The target is a protease complex subunit PrcB family protein from a Clostridiales bacterium.

Target sequence: MRKSTHCAPSVINCGARKGCRRVPEVPELEFRSISIFQAPPQVERMVQQQRKEEGAAVYVSDDAVYIVVARGEKPTGGYGIKVVDIKEEGGDFDVHVEYSDPKPGQMVAQVVTHPFAVVKADLKDISRDTSFRFYIDGNRSWVHTARYLGE

Starting minibinder sequence: DIEEEREKVKKIIKRMGLTADEIENYMSELLEMYKEDKKHRKKYKRILIALAYYMDDKEWLEIIKKLQ

Folding the sequences together gives this model.
């Protein structure tokens, strides 16, 4: 009879419910994009300033981790940014981000925009020294630690 | 509940300084989140309704009425 579930030890160190041989596979981490309208007030206040400049930040608020990435000011609509993956590496985290640009000839709104993304993540065992390494389309960009809000 | 969301949306729009075009882009993103994330559908729909009322946008309200 074949086992269909995860081993007990591996459940603790991953956000997915997959087998006990999680070490050879990248752990699945649960995260989701959220709208700014879903962010806690403390995080929203940080995003208000963050979106004005290209950059990234990590916040902890009420025991949840929020990752913010921003492209700064863009001359038109049609620019995008998305967190596509978060991987744990040696107690730190790699955050993979994709930019998207308007295609040549694409119809876009002719207004200044500030593209950003907010992710709520279920990350465990974060310490003051945990690093979040950001990769934009595969290229290393920023490294940050979490900033604790609401203290 | 919907009245609380409408006030929250209004405050965020004012604090962030969101333009009408930016709001419409976020409404499109929320609709995609609604389609892809069934666990949070009620929340996405409530936010969409609040934004549609803020924008006074009949086309968006018709789109939202067709959602579950």
């Amino acid at each position: 009879m074949r086992k269909s579930t995860h081993c007990a030890p591996s459940v603790i160190n991953c956000g997915a419910r997959k087998g006990c041989r999680r070490v050879p596979e990248v752990p699945e981490l649960e995260f989701r994009s959220i709208s700014i309208f879903q962010a806690p007030p403390q995080v929203e206040r940080m995003v208000q300033q963050q979106r004005k400049e290209e950059g990234a930040a990590v916040y902890v608020s009420d025991d949840a981790v929020y990752i913010v990435v921003a492209r700064g000011e863009k001359p038109t609509g049609g620019y995008g940014i998305k967190v596509v993956d978060i991987k744990e590496e040696g107690g730190d985290f790699d955050v993979h981000v994709e930019y998207s640009d308007p295609k040549p000839g694409q119809m876009v709104a002719q207004v200044v925009t500030h593209p950003f993304a907010v992710v709520k993540a279920d990350l465990k065992d974060i310490s003051r020294d945990t690093s979040f390494r950001f990769y934009i389309d595969g290229n290393r960009s920023w490294v940050h630690t979490a900033r604790y809000l609401g203290e | 509940d919907i009245e609380e969301e409408r006030e929250k949306v209004k405050k965020i729009i004012k604090r962030m300084g969101l333009t009408a075009d930016e709001i419409e882009n976020y409404m499109s993103e929320l609709l995609e989140m609604y389609k892809e994330d069934k666990k949070h559908r009620k929340k996405y729909k409530r936010i969409l309704i609040a934004l549609a009322y803020y924008m006074d946008d009949k086309e968006w309200l018709e789109i939202i009425k067709k959602l579950q």

Every structure and outcome here is a computed prediction, and none has been tested at the bench.

What does a first step of Asp21→Met/Lys43→Leu do to the starting binder?

Prediction: It is expected to reduce affinity sharply. The binder's Asp21, in helix 2, rests against the target's Val111, and its Lys43, in helix 3, against the target's Gln38. With both charges traded for hydrophobic side chains, no reliable binding position emerges, and the loss cannot be assigned to either replacement alone.

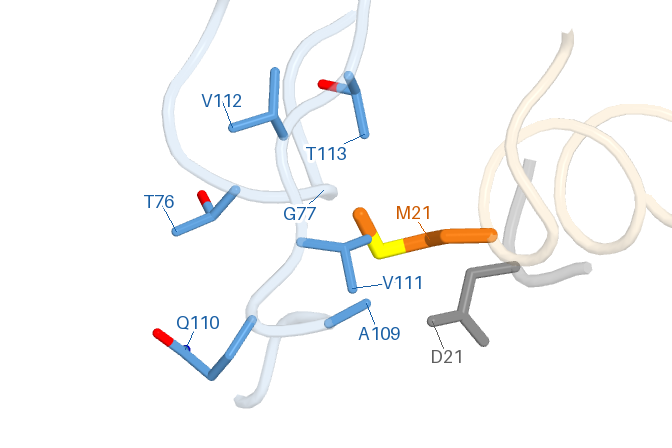
Asp21→Met near the target's Val111 and Val112, with the old side chain in gray, the new one in orange and target residues in blue. Here and below, any dashes link polar atoms that lie close in one sampled model; the text counts only contacts that most of the models share.

How does the starting binder fare with Glu22→Tyr/Lys43→Ser?

Prediction: The variant is inferior by the score. Glu22, in helix 2, forms a salt bridge with the target's Arg51, which neutral tyrosine cannot make, and serine has much less reach than lysine toward the target's Gln38. The placement becomes uncertain, so it is unclear which change matters.

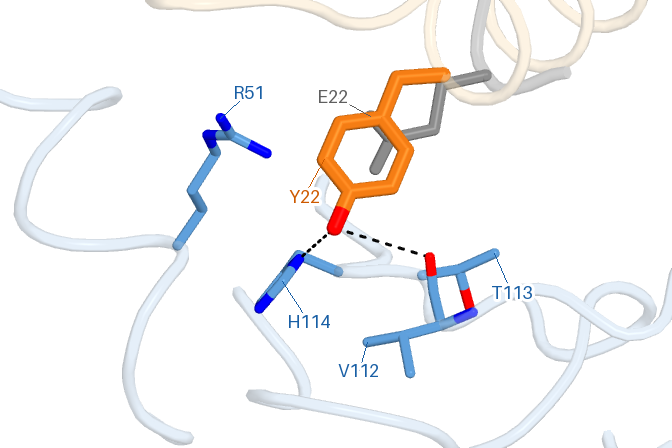
Glu22→Tyr beside the target's Arg51, Val112, Thr113 and His114.

What about Met33→Ile/Leu51→Lys, in helices 2 and 3?

Prediction: This pair is far inferior by the score. The binder's Met33 lies against the target's Ser33 and Ile34, while its Leu51 helps cover the target's Phe37. The variant has no dependable bound arrangement. Putting a charge into that hydrophobic cover may be costly, as may swapping a flexible methionine for a branched side chain.

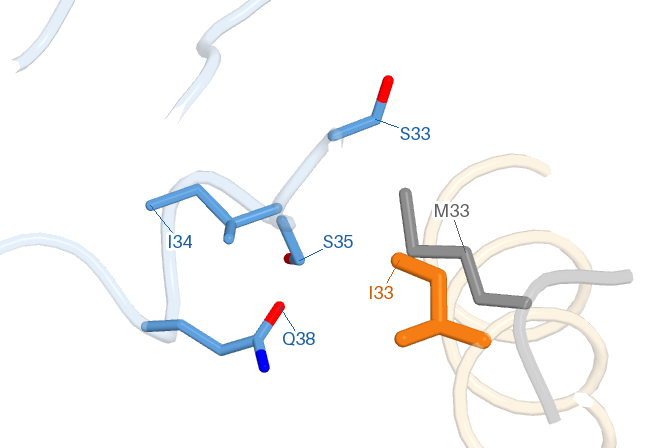
Met33→Ile with the target's Ser33, Ile34, Ser35 and Gln38.

Suppose two methionines change together, as Met16→Ile/Met33→Leu?

Prediction: A large drop in affinity is expected. Met16, in helix 1, nestles among the target's Ile36, Gln48, Arg51 and Phe116, and its backbone hydrogen-bonds to Arg51. Both replacements stay hydrophobic, yet the complex is no longer convincingly modelled. Shape may therefore matter at one or both sites.

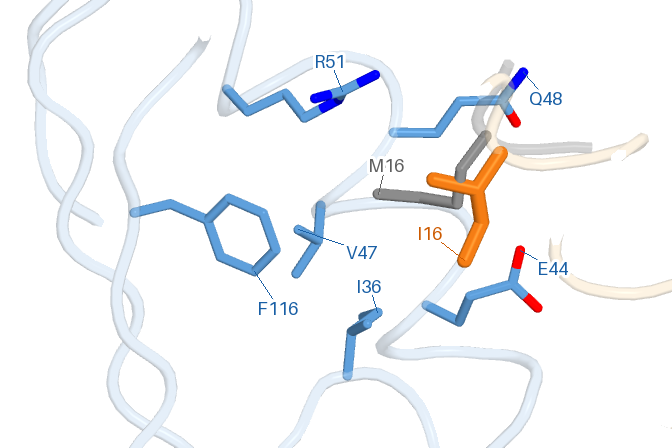
Met16→Ile among the target's Ile36, Gln48, Arg51 and Phe116.

Where does Leu30→Pro/Ile47→Thr, in helices 2 and 3, leave the design?

Prediction: Affinity is expected to stay about the same. The binder shifts, and Pro30 only grazes the target's Ser35, where leucine sat snugly. Thr47 keeps isoleucine's contact with the target's Phe37 and now hydrogen-bonds to its Gln38, while the binder's Tyr26 loses touch with Phe37. Gains and losses may cancel, and the starting sequence remains the best design so far.

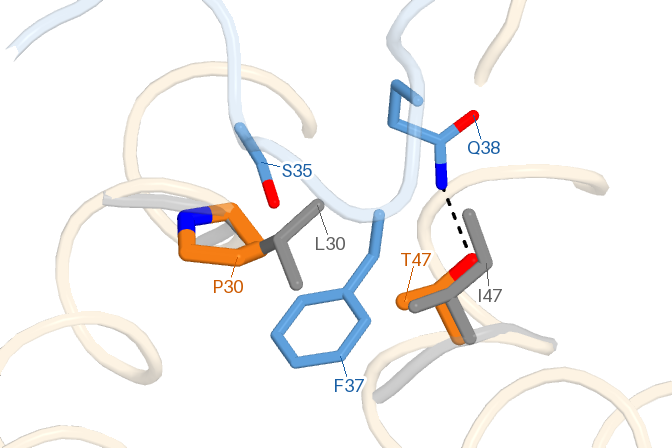
Leu30→Pro/Ile47→Thr with the target's Ser35, Phe37 and Gln38.

What happens with Leu18→Phe/Glu22→Gln, in the loop after helix 1 and in helix 2?

Prediction: This step is expected to enhance affinity. Leu18 touched the target's Phe37, and the larger phenylalanine reaches its Ile36 too. Gln22 gives up the salt bridge to the target's Arg51 and finds no lasting partner. As the binder shifts, Ile12 gains contact with the target's Ile36 and Met16 with its Val47, while Asp21 leaves the target's Val111 and Tyr26 its Phe116.

Fuller hydrophobic packing is a plausible cause, though the replacements are not tested separately. The salt bridge, at least, is dispensable here. Both changes are carried forward in the new best design so far.

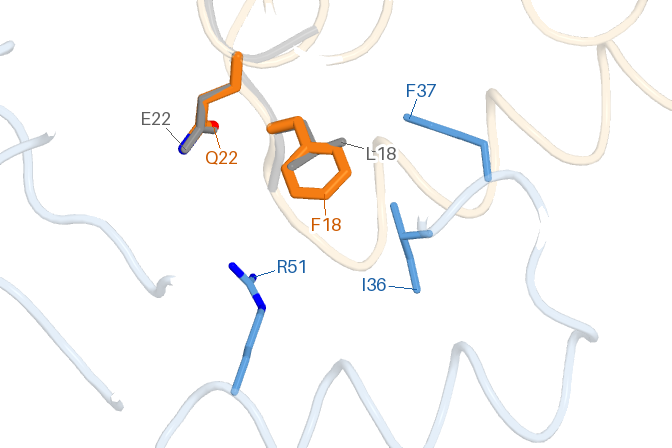
Leu18→Phe/Glu22→Gln beside the target's Ile36, Phe37 and Arg51.

On this new background, what is the effect of Glu24→Gln/Glu32→Pro?

Prediction: Affinity is expected to fall steeply. Neither of these helix 2 glutamates holds a persistent contact with the target, so lost contacts do not explain why the binder has no clear placement. Proline could disturb the helix, and removing two negative charges could also matter.

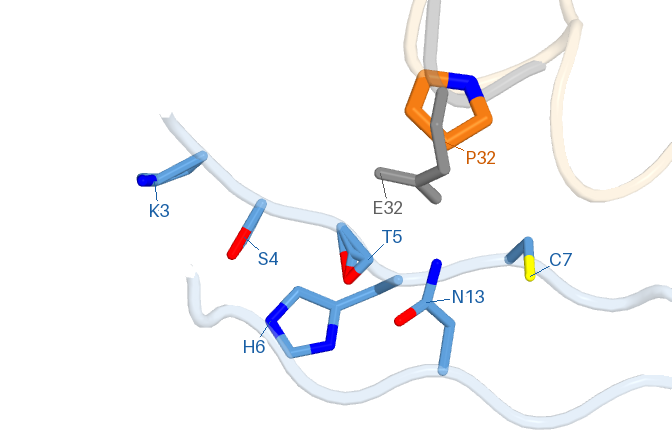
Glu32→Pro with the target's Lys3, Ser4, Thr5 and His6.

And Glu32→Gln/Glu36→Arg, also in helix 2?

Prediction: By the score, it is far inferior to the best design so far. Again neither glutamate has a regular partner on the target, and no trustworthy complex results. The contacts offer no explanation, although the binder becomes markedly more positive, which may suit this surface poorly.

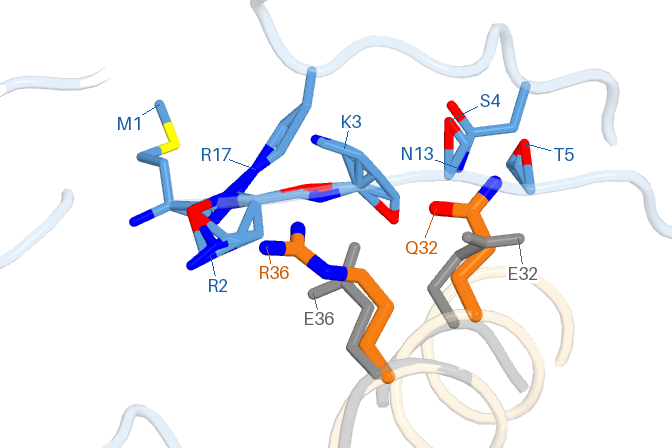
Glu32→Gln/Glu36→Arg near the target's Arg2, Lys3 and Arg17.

What comes of the single replacement Asn25→Glu?

Prediction: It is expected to reduce affinity. Asn25, in helix 2, only brushes the target's Val11, and with glutamate the binding position becomes doubtful. So faint a contact explains little, but added negative charge is evidently not helpful everywhere.

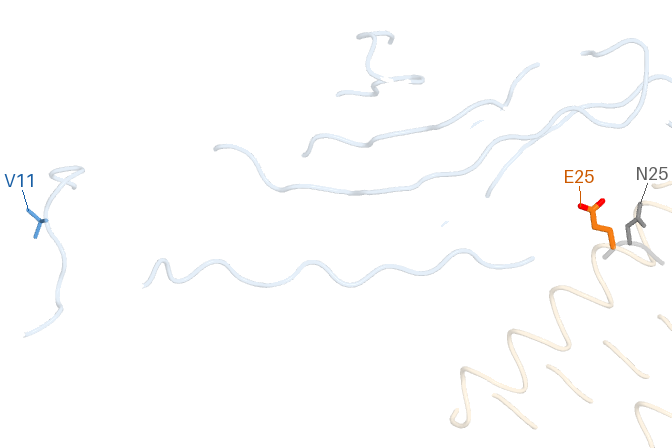
Asn25→Glu next to the target's Val11.

How does the binder respond to Met16→Gln?

Prediction: The replacement is far inferior by the score. In the best design so far, Met16 touches the target's Ile36, Glu44, Val47, Gln48 and Arg51. Glutamine has a similar length but a polar amide tip, and the variant finds no convincing fit. Because this change is made alone, it suggests that the site needs methionine's nonpolar side chain.

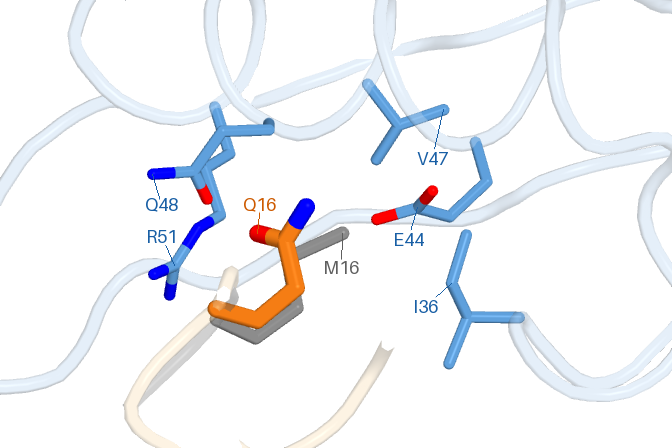
Met16→Gln among the target's Ile36, Glu44, Val47, Gln48 and Arg51.

What follows from Glu5→Asn/Arg15→Tyr in helix 1?

Prediction: A much weaker affinity is expected. Glu5 just skims the target's Phe37. Arg15 forms a salt bridge with the target's Glu44 and a backbone hydrogen bond to its Gln48, despite lying near its similarly charged Arg45. The variant cannot be placed reliably. Losing the salt bridge is a reasonable suspect, though Asn5 may contribute.

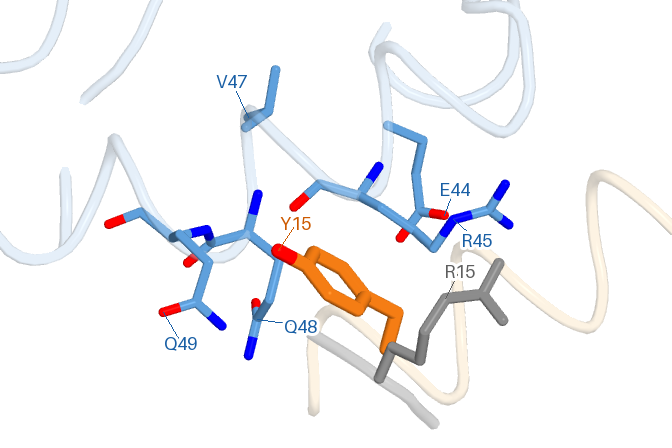
Arg15→Tyr beside the target's Glu44, Arg45 and Gln48.

What does Glu24→Gln/Ile63→Met do?

Prediction: This step comes out far inferior by the score. Neither Glu24 nor Ile63, in helix 4, consistently touches the target, so the contacts cannot account for the uncertain complex. Glu24→Gln has now appeared in two steps that fare badly, but never alone.

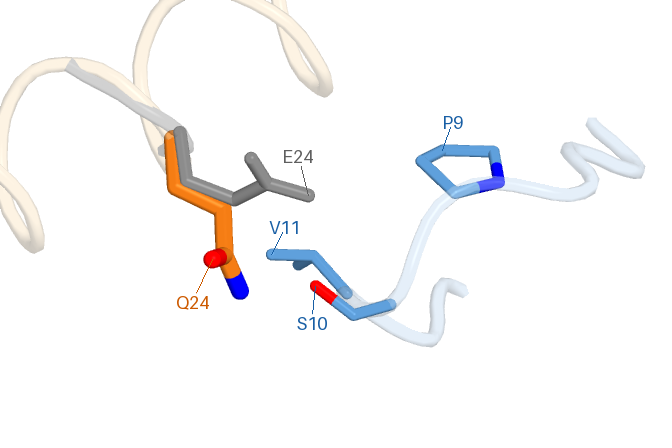
Glu24→Gln near the target's Pro9, Ser10 and Val11.

How about Met16→Gly/Lys43→Glu?

Prediction: The combination is expected to reduce affinity greatly. Glycine removes the side chain that sat between the target's Ile36, Val47 and Arg51, and it tends to loosen helices. Lys43, by now only grazing the target's Gln38, has its charge reversed. No dependable complex appears. Losing methionine could be enough, as with Met16→Gln, so this step says little about Glu43.

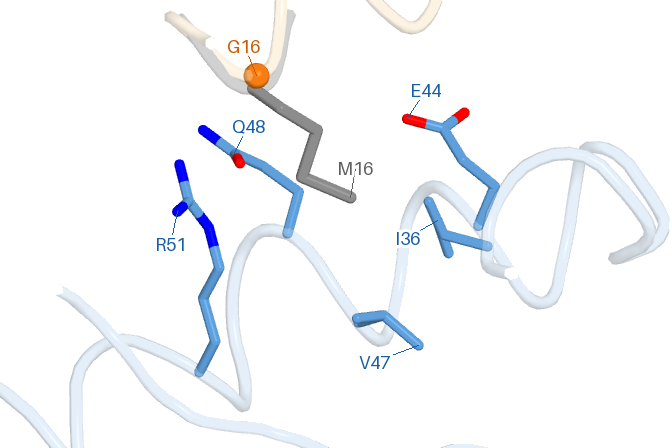
Met16→Gly with the target's Ile36, Val47, Gln48 and Arg51.

What is the result of Phe18→Val/Met33→Arg?

Prediction: The score puts it far below the best design so far. Valine offers less surface than Phe18 to the target's Ile36 and Phe37, and arginine brings a charge to where the binder's Met33 meets the target's Ile34. Either could spoil hydrophobic packing, and the bound arrangement is left unresolved.

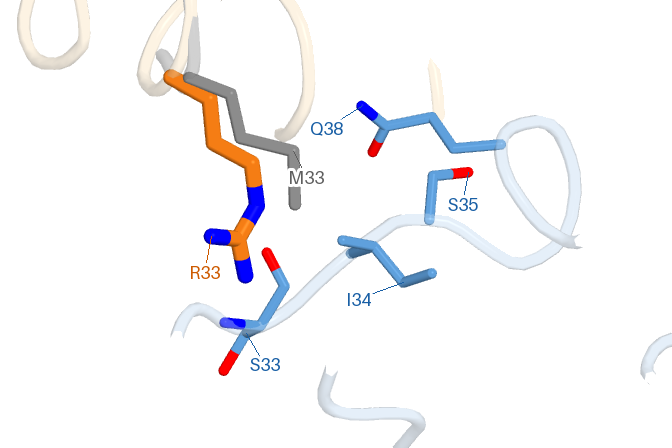
Met33→Arg by the target's Ser33, Ile34, Ser35 and Gln38.

What happens with Asp37→Ser, in the loop after helix 2?

Prediction: Affinity is expected to drop a long way. The binder's Asp37 makes only glancing contact with the target's Arg32, yet serine leaves the binder without a credible position. Opposite charges attract without close packing, so the aspartate may do more than its contact suggests. It might also help shape the loop.

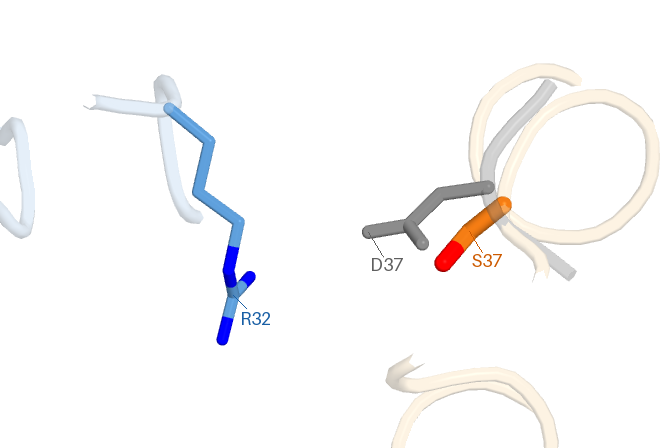
Asp37→Ser opposite the target's Arg32.

Where does Arg15→His/Glu24→Ile lead?

Prediction: To a design that is far inferior by the score, with no settled binding position. Histidine is shorter than arginine and mostly neutral, so it is unlikely to preserve the salt bridge to the target's Glu44. That fits the tyrosine result, but Glu24, which has no regular target contact, changes too and may share the blame.

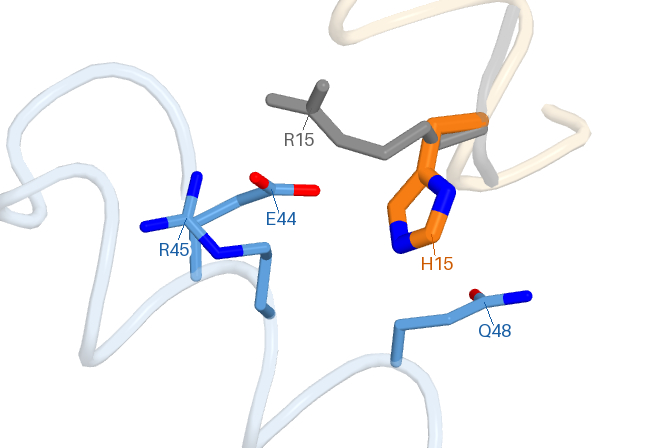
Arg15→His with the target's Glu44, Arg45 and Gln48.

What does Lys43→Glu do by itself?

Prediction: It is expected to enhance affinity greatly, and it is kept. Where lysine barely reached the target's Gln38, glutamate packs against that residue, hydrogen-bonds to it and forms a salt bridge with the target's Arg32. The binder shifts again: Phe18 meets the target's Arg51, Asp21 regains its Val111, and Gln22 hydrogen-bonds to the backbone of its Val112. Arg15 loses the backbone bond to the target's Gln48, and Met16 leaves its Glu44 and Val47.

A negative charge seems to suit the neighborhood of the target's Arg32, something the earlier leucine and serine could not supply. The poor showing of Met16→Gly/Lys43→Glu now points to the glycine.

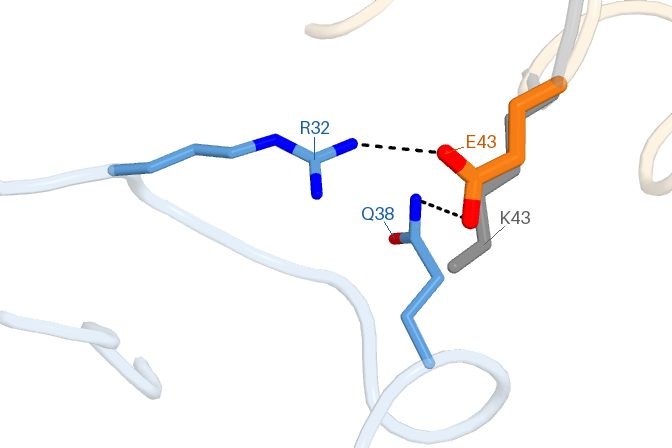
Lys43→Glu with the target's Arg32 and Gln38.

The best design overall carries Leu18→Phe/Glu22→Gln/Lys43→Glu. It is far superior to the start by the score, and its interface is predicted with confidence.

Final sequence: DIEEEREKVKKIIKRMGFTADQIENYMSELLEMYKEDKKHRKEYKRILIALAYYMDDKEWLEIIKKLQ

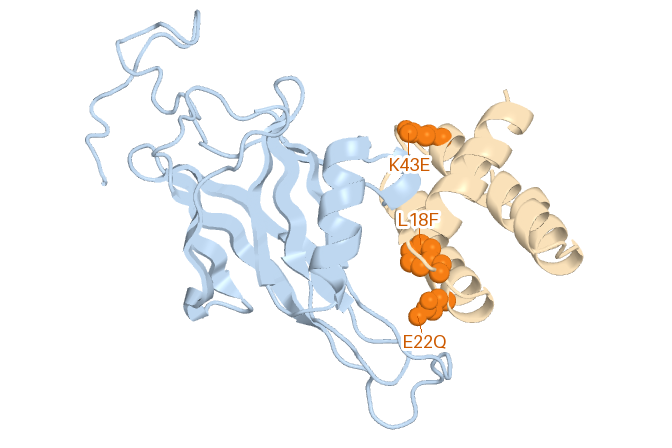
The final complex, with the target in pale blue, the binder in pale orange and side chains that differ from the start as orange spheres.

The predictions favor a binder that surrounds the target's Phe37 with hydrophobic side chains, here Val9, Ile12, Ile13, Tyr26, Leu30, Ile47 and Leu51. They favor methionine at binder position 16, against the target's Ile36, Gln48 and Arg51, with phenylalanine nearby at 18, although that residue is only ever introduced together with Gln22. The binder's Met33 covers the target's Ile34 and Ser35, while Lys8, Gln22, Tyr26 and Tyr44 hydrogen-bond to the target's backbone.

Around this core, the predictions favor matched charges. The binder's Asp37 and Glu43 both pair with the target's Arg32, and each is supported by a single replacement. The binder's Arg15 pairs with the target's Glu44, and its Glu36 with the target's Lys82.

They disfavor a polar or absent side chain at binder position 16, serine at 37, lysine rather than glutamate at 43, and glutamate at 25. Replacing Arg15, Glu24, Glu32 or Met33 also looks risky, though that evidence comes only from paired changes.